Designing a nanobody against a Slackia toxin

Our target is a toxin from the bacterium Slackia, possibly a single domain of it. The site spans several strands and a helical stretch near the end of the chain.

Here is the target: MAKHKDKGRFRLIRGEKIPNEYLEDSKIRFEYDPRKSNQDMEKHGIDFEEAQALWGDPRKLEMHSEYKGEYRFAVIGNLSDGLWVAIATYRGEIVRIISVRKAARKEVAFYDREIYRIGI

And here is the starting nanobody, numbered sequentially along its chain: QVQLQESGGGLVQAGGSLRLSCAASGSISRFNPMGWYRQAPGKQRELVAAINSYGITRYANSVKGRFTISRDNAANTVYLQMNSLKPEDTAVYYCNVFALGPDLDIDEYWGQGTQVTVSS

A model of the two together, with the target as the first chain:
């Protein structure tokens, strides 16, 4: 199984989730709690509709972990006003956005270092 | 939260080979960026090889063509195949990983290191 189609952000190839940059047509499906989206809009100046643009950043990075029995990941990438972090999980083939915030100073430093490693 | 264990170091004659292993456990996935660093006495720790969440690899110029980083995603293990070893490769070799920590911040985790000694 070398390729697949899906309705969302990722493709499954024998149990592996394929990173976002392989979903070139951007047919990623998102869900979220609207109240949390409004809270993050008031707190950080971005809601979860706008945050979906992070998945279109070709230089985004993903960090994964298990959290309370759920597979969670962070996407760190650029929007028009700087570097942002979205916390998400999967609900089947749907990406559920849990929270969004600006990257902390240590995360900016990590991102800059990691991009340099990848670029060379 | 994340534990890394390096192994495979030892004493080898110049021109020889070693294969280092780094097993990751804890809140980790097969998509986390991982790398190998080394530190010789009196010197700063330096990058040797890295593999990012997308499988793209990078090498220090001093090891290109001699060292190969690879990853066994099923075992959460990264390897460093070191061929054509030189006395200048003598160092403690450290594995690292970037992962989403319990506070949902992106953090860097390090192993304890494994000694590689190349005799002339």

The structures and outcomes that follow are computed predictions, plausible but untested. Each trial applies one or more swaps to the incumbent, the best design so far.

We begin with D105A in CDR3. The binder's Asp105 forms salt bridges with target Arg101 and Lys106, but lies near the like-charged Glu107. Against the incumbent, the predicted outcome is a wash. Alanine only grazes Arg101 and Glu107, so the lost attraction and lost repulsion may cancel. We keep the starting design.

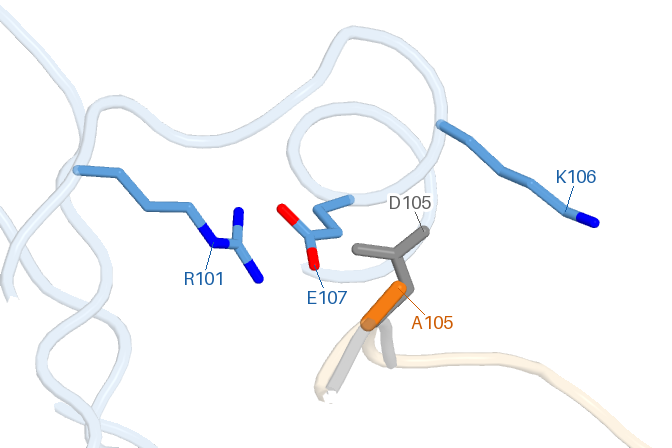
D105A beside target Arg101, Lys106 and Glu107, with the old side chain gray, the new one orange and target residues blue. Here and below, any dashes link polar atoms that lie close in one sampled model; some don't hold up in repeat predictions, and the text doesn't count them.

Trial 2 is I106R in CDR3, where isoleucine packs against target Met63, Ile76 and Phe110 and hydrogen-bonds through its backbone to Glu107. The swap leaves the modelled hold far looser, with no reliable pose. This greasy pocket probably cannot accommodate a charge.

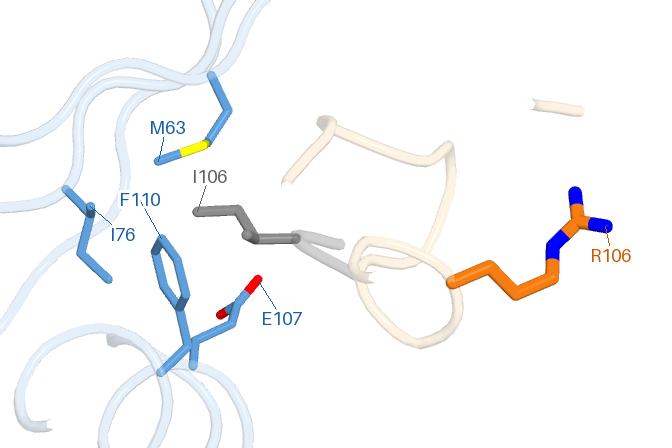
I106R laid onto the earlier pose, with target Met63, Ile76, Glu107 and Phe110.

Trial 3 replaces that same isoleucine through I106K and adds Y54N in CDR2, where tyrosine hydrogen-bonds to the backbone of target Lys60. The pair is predicted to reduce affinity sharply, and the binder's placement is again uncertain. A buried charge is the likely culprit, though Y54N may contribute.

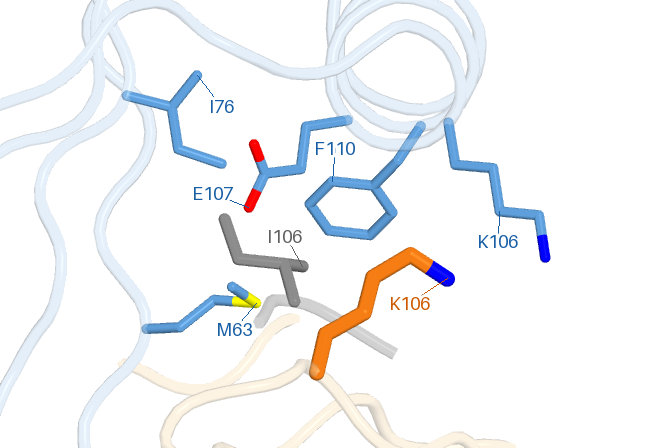
I106K with target Met63, Ile76, Lys106, Glu107 and Phe110.

Trial 4 pairs F31Y in CDR1 with E108Q in CDR3. Phe31 rests on target Glu16, Lys17 and His64, while Glu108 forms a salt bridge with target Arg113. The prediction is no gain, no loss, so the incumbent stays. Tyr31 lies against Glu62 and His64, and Gln108 has no lasting partner. That salt bridge seems dispensable, unless new packing elsewhere compensates.

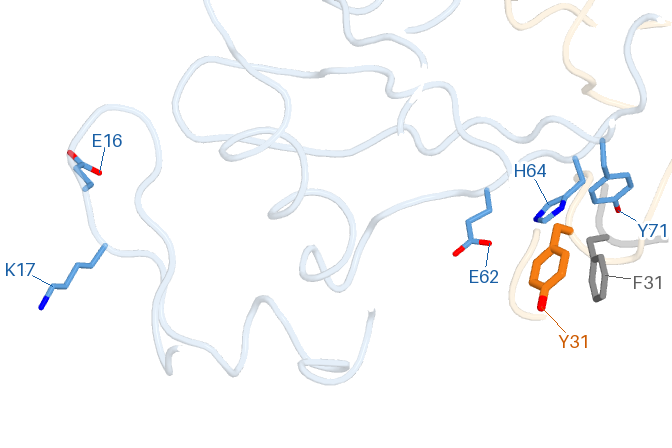
F31Y with target Glu16, Lys17, Glu62, His64 and Tyr71.

Trial 5 combines S29G in CDR1 with D105R. Ser29 only brushes target His64 and Tyr71, and Asp105 has its two salt bridges. This variant is predicted to be much the stronger binder, and becomes the incumbent. Gly29 makes a backbone-to-backbone hydrogen bond with His64, perhaps helped by glycine's flexibility. Arg105 packs on target Arg101 despite their like charges, and the binder's Ser53 and Tyr54 engage target Glu62. We cannot divide the credit between the swaps.

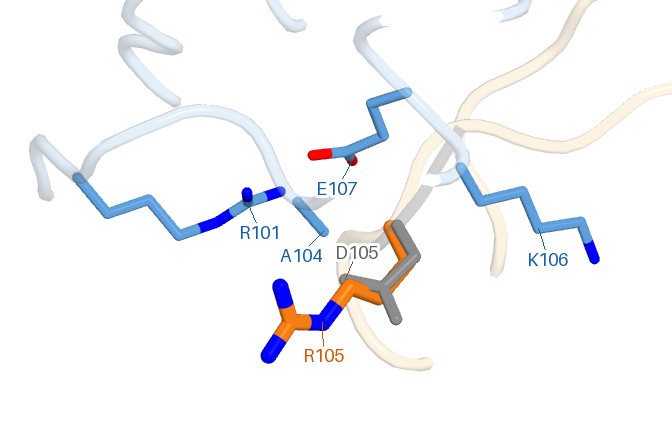
D105R with target Arg101, Ala104, Lys106 and Glu107.

Trial 6 is L104F in CDR3. Leucine sits against target Arg72 and Ile87, with a backbone hydrogen bond to Arg101. The computed outcome is a loss. Phenylalanine keeps those contacts, but binder residues 27, 53 and 54 lose packing, so the larger ring may nudge the other loops out of place.

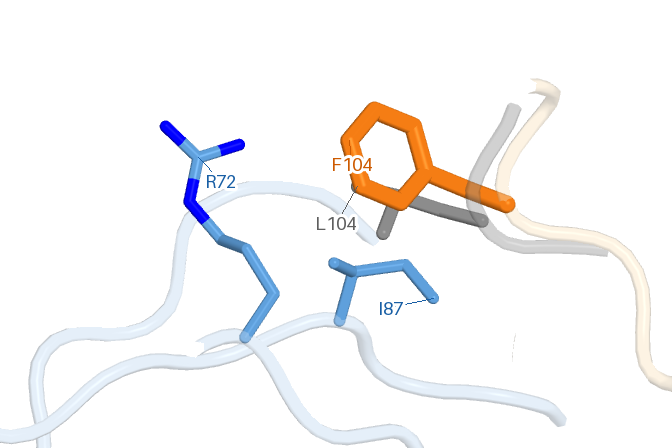
L104F with target Arg72 and Ile87.

Trial 7 takes G29S, L104F and R105L together, altering the glycine bonded to target His64, the leucine on Arg72 and Ile87, and the arginine on Arg101. They leave the predicted hold looser. Phe104 keeps leucine's partners and Leu105 makes only glancing contact, while Ser29 and the binder's Leu100 both lose backbone bonds to His64. Those bonds may matter, but L104F was already costly alone.

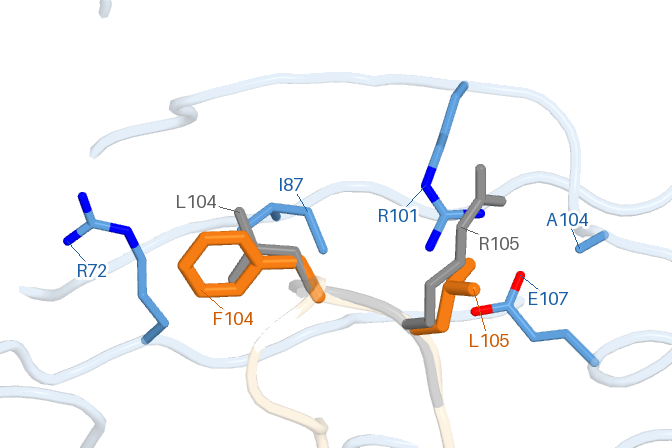
L104F and R105L with target Arg72, Ile87, Arg101, Ala104 and Glu107.

Trial 8 is Y54L with L100R. Tyr54 contacts target Lys60 and Glu62. Leu100, in CDR3, nestles among target Met63, Arg72, Phe73, Ala74 and Ile87, and its backbone bonds to His64 and Ser65. The pair is expected to reduce affinity severely, and no trustworthy pose emerges. I suspect the charge in leucine's largely nonpolar seat, although neither swap is tested alone.

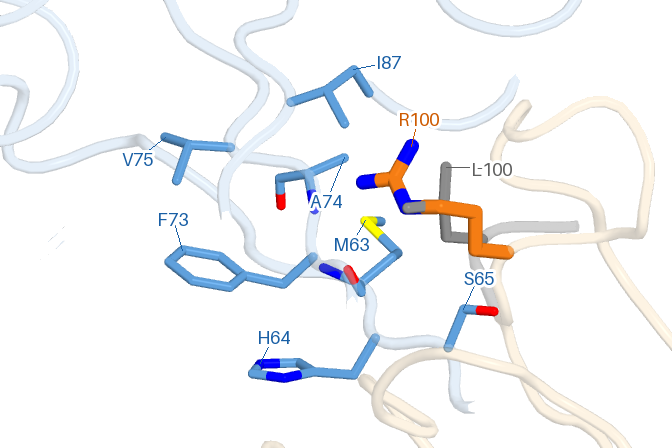
L100R laid onto the earlier pose, with target Met63, His64, Ser65, Phe73, Ala74, Val75 and Ile87.

Trial 9 brings Y54D and G101T. Tyr54 packs on target Lys60 and Glu62 and hydrogen-bonds to the latter, while the binder's Gly101 in CDR3 has no steady partner. We drop this variant, as it is predicted to bind worse. Neither new residue holds on to the target, the pose shifts, and Gly29 loses its bond to His64. Removing tyrosine's contacts may unsettle this particular pose.

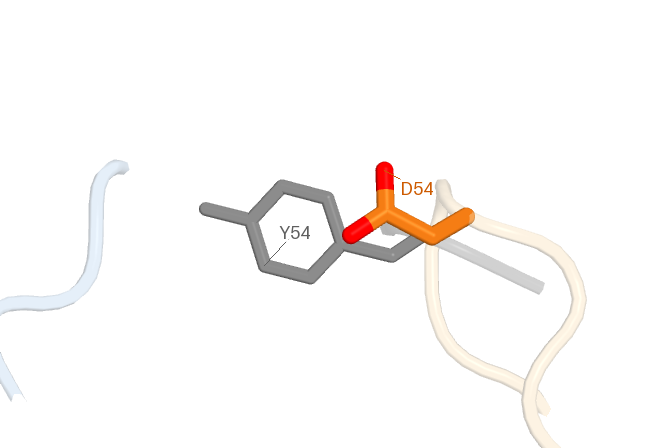
Y54D, with the old binder laid onto the new pose and no target residue close enough to draw.

Trial 10 is A99R, at a CDR3 alanine that scarcely reaches target Met63 and His64. The variant comes out as the weaker binder in the model. Arginine gains no contact, the binder moves, and its residues 27, 29 and 50 lose interactions. Perhaps the extra bulk disturbs the loops.

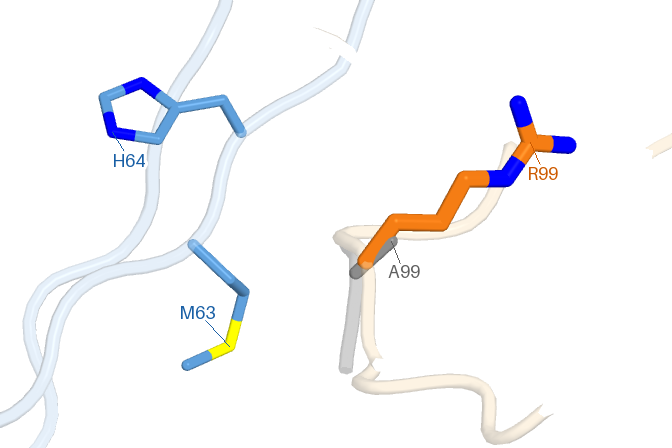
A99R with target Met63 and His64.

Trial 11 combines I28R, I51V and R105F. Ile28 in CDR1 skims target His64, Ser65 and Glu66, Ile51 in CDR2 has no stable contact, and Arg105 leans on target Arg101. The predicted outcome is a large loss. Arg28 gains a salt bridge to Glu66, Phe105 packs on Arg101 and Ala104, and Val51 remains unengaged. But the pose shifts and the binder's Gly29 and Asn32 lose their hydrogen bonds to His64, which may outweigh those additions.

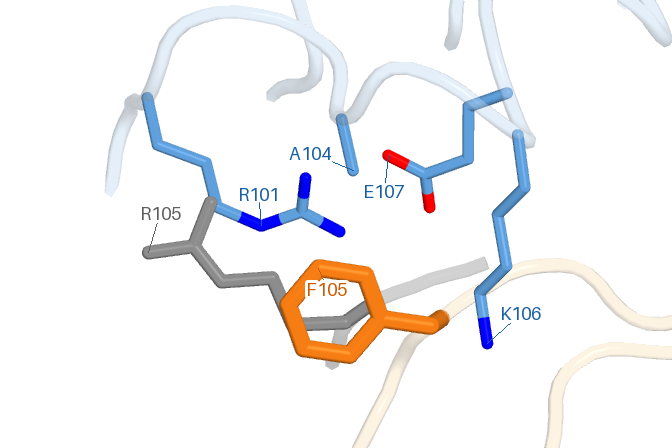
R105F with target Arg101, Ala104, Lys106 and Glu107.

Trial 12 joins G26P in CDR1 to L104F. Gly26 just reaches target Glu66, and Leu104 lies on Arg72 and Ile87. The swaps leave the computed hold looser. Pro26 packs on Glu66 and Phe104 adds target Tyr67, yet Gly29's bond to His64 goes. The added packing apparently does not rescue phenylalanine.

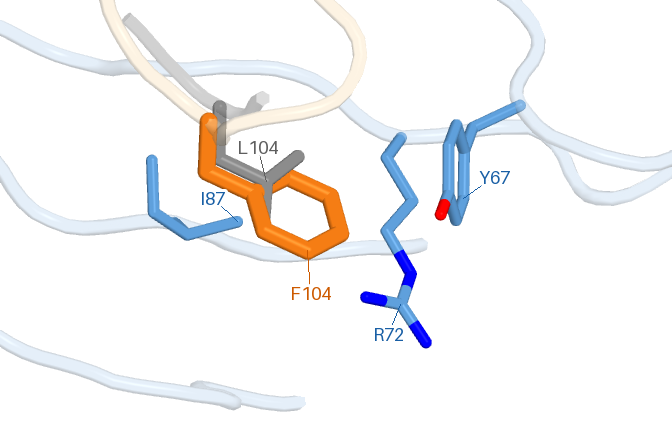
L104F with target Tyr67, Arg72 and Ile87.

Trial 13 is R58Y in CDR2, where arginine packs on target Arg117 and hydrogen-bonds to the backbone of Tyr116 and Arg117. The swap is predicted to preserve affinity, and the incumbent stands. Tyrosine lies against Arg117 and Ile118, possibly making up for the lost bonds, which include Gly29's to His64.

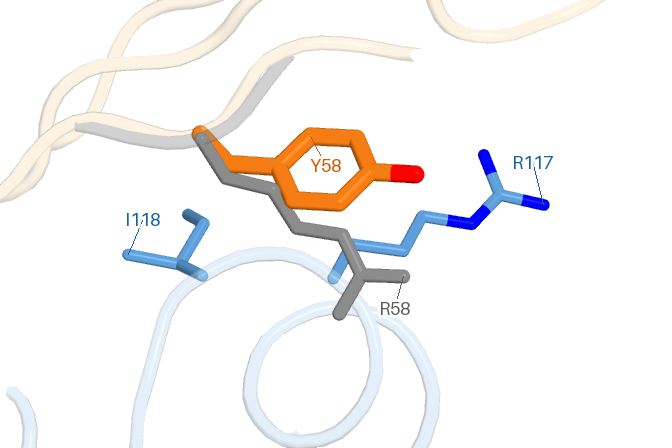
R58Y, with the old binder laid onto the new pose, beside target Arg117 and Ile118.

Trial 14 is N32A in CDR1. Asparagine packs on target His64 and hydrogen-bonds to its backbone. This one we drop, with far worse predicted binding. Alanine makes no lasting contact, the pose shifts, and Gly29 also lets go of His64. The asparagine probably anchors the loop against that strand.

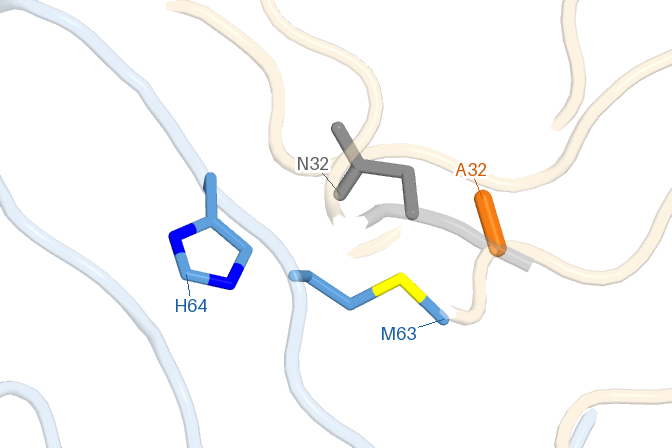
N32A with target Met63 and His64.

Trial 15 makes the swaps Y54D, R58N and F98L. Tyr54 contacts target Lys60 and Glu62, Arg58 bonds to the backbone of Tyr116 and Arg117, and Phe98 in CDR3 packs on Met63, Phe110, Arg113 and Glu114. The variant is modelled as the stronger binder and becomes the incumbent. In a shifted pose, Asp54 has no steady partner, Asn58 bonds to the backbone of Ile115 and Arg117, and Leu98 packs on Met63, Phe110 and Tyr116. The binder's Pro33 also meets Tyr116, while Leu47 and Ala50 meet Ile115. This nonpolar packing may explain the gain, though no single swap can claim it.

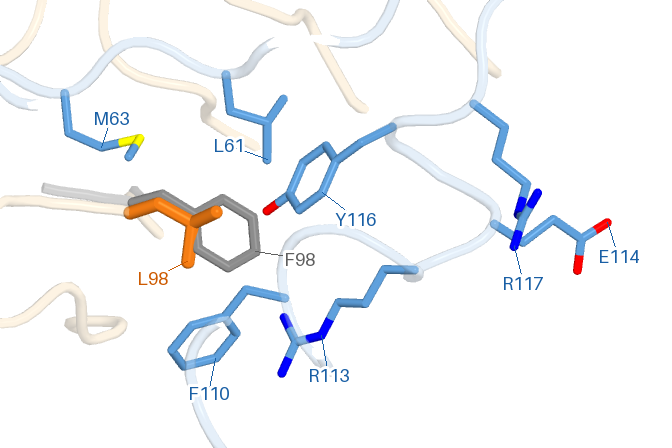
F98L with target Leu61, Met63, Phe110, Arg113, Glu114, Tyr116 and Arg117.

Trial 16 is G101T alone, at the binder glycine with no steady target contact. The predicted outcome is a gain, and we keep it. Threonine has no regular partner either, so contacts do not explain the result. Y54D and G101T, unfavorable together in trial 9, now both belong to the incumbent, which suggests that their effect depends on the other residues.

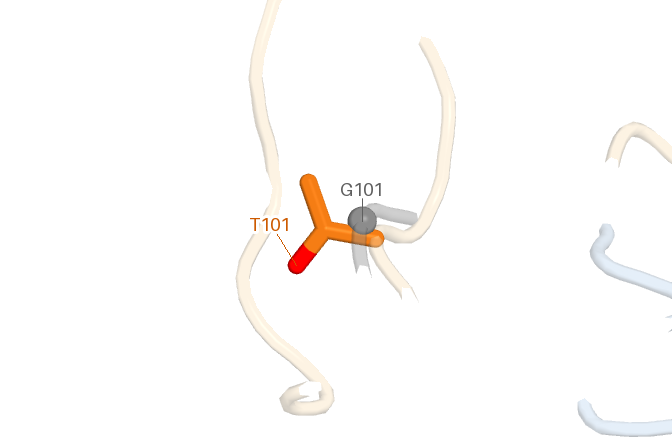
G101T, with no target residue close enough to draw.

The best design therefore carries S29G, Y54D, R58N, F98L, G101T and D105R. It has a confidently modelled interface and is predicted to bind far better than the start.

Here is its sequence: QVQLQESGGGLVQAGGSLRLSCAASGSIGRFNPMGWYRQAPGKQRELVAAINSDGITNYANSVKGRFTISRDNAANTVYLQMNSLKPEDTAVYYCNVLALTPDLRIDEYWGQGTQVTVSS

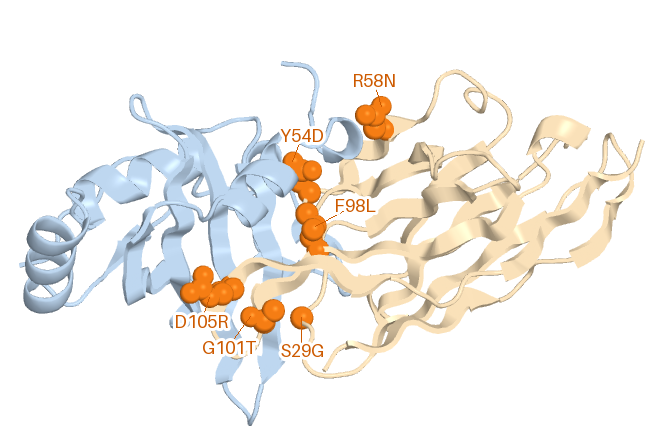
The final complex, with the target pale blue, the binder pale orange and side chains changed from the start as orange spheres.

So what does this target want? The predictions favor nonpolar side chains at binder positions 100 and 106, leucine and isoleucine here, filling the surface around target Met63, Ala74, Ile76 and Phe110. They favor Asn32 bonded to the backbone of target His64, with Gly29 alongside, and leucine at 104 against Arg72 and Ile87. In the best design, the binder's Pro33, Leu47, Ala50 and Leu98 also cover target Ile115 and Tyr116.

They argue against a positive charge at 106 and probably 100, phenylalanine at 104, arginine at 99 and alanine at 32. The salt bridges tested at 105 and 108 appear optional; nonpolar fit and backbone hydrogen bonds seem to carry this interface.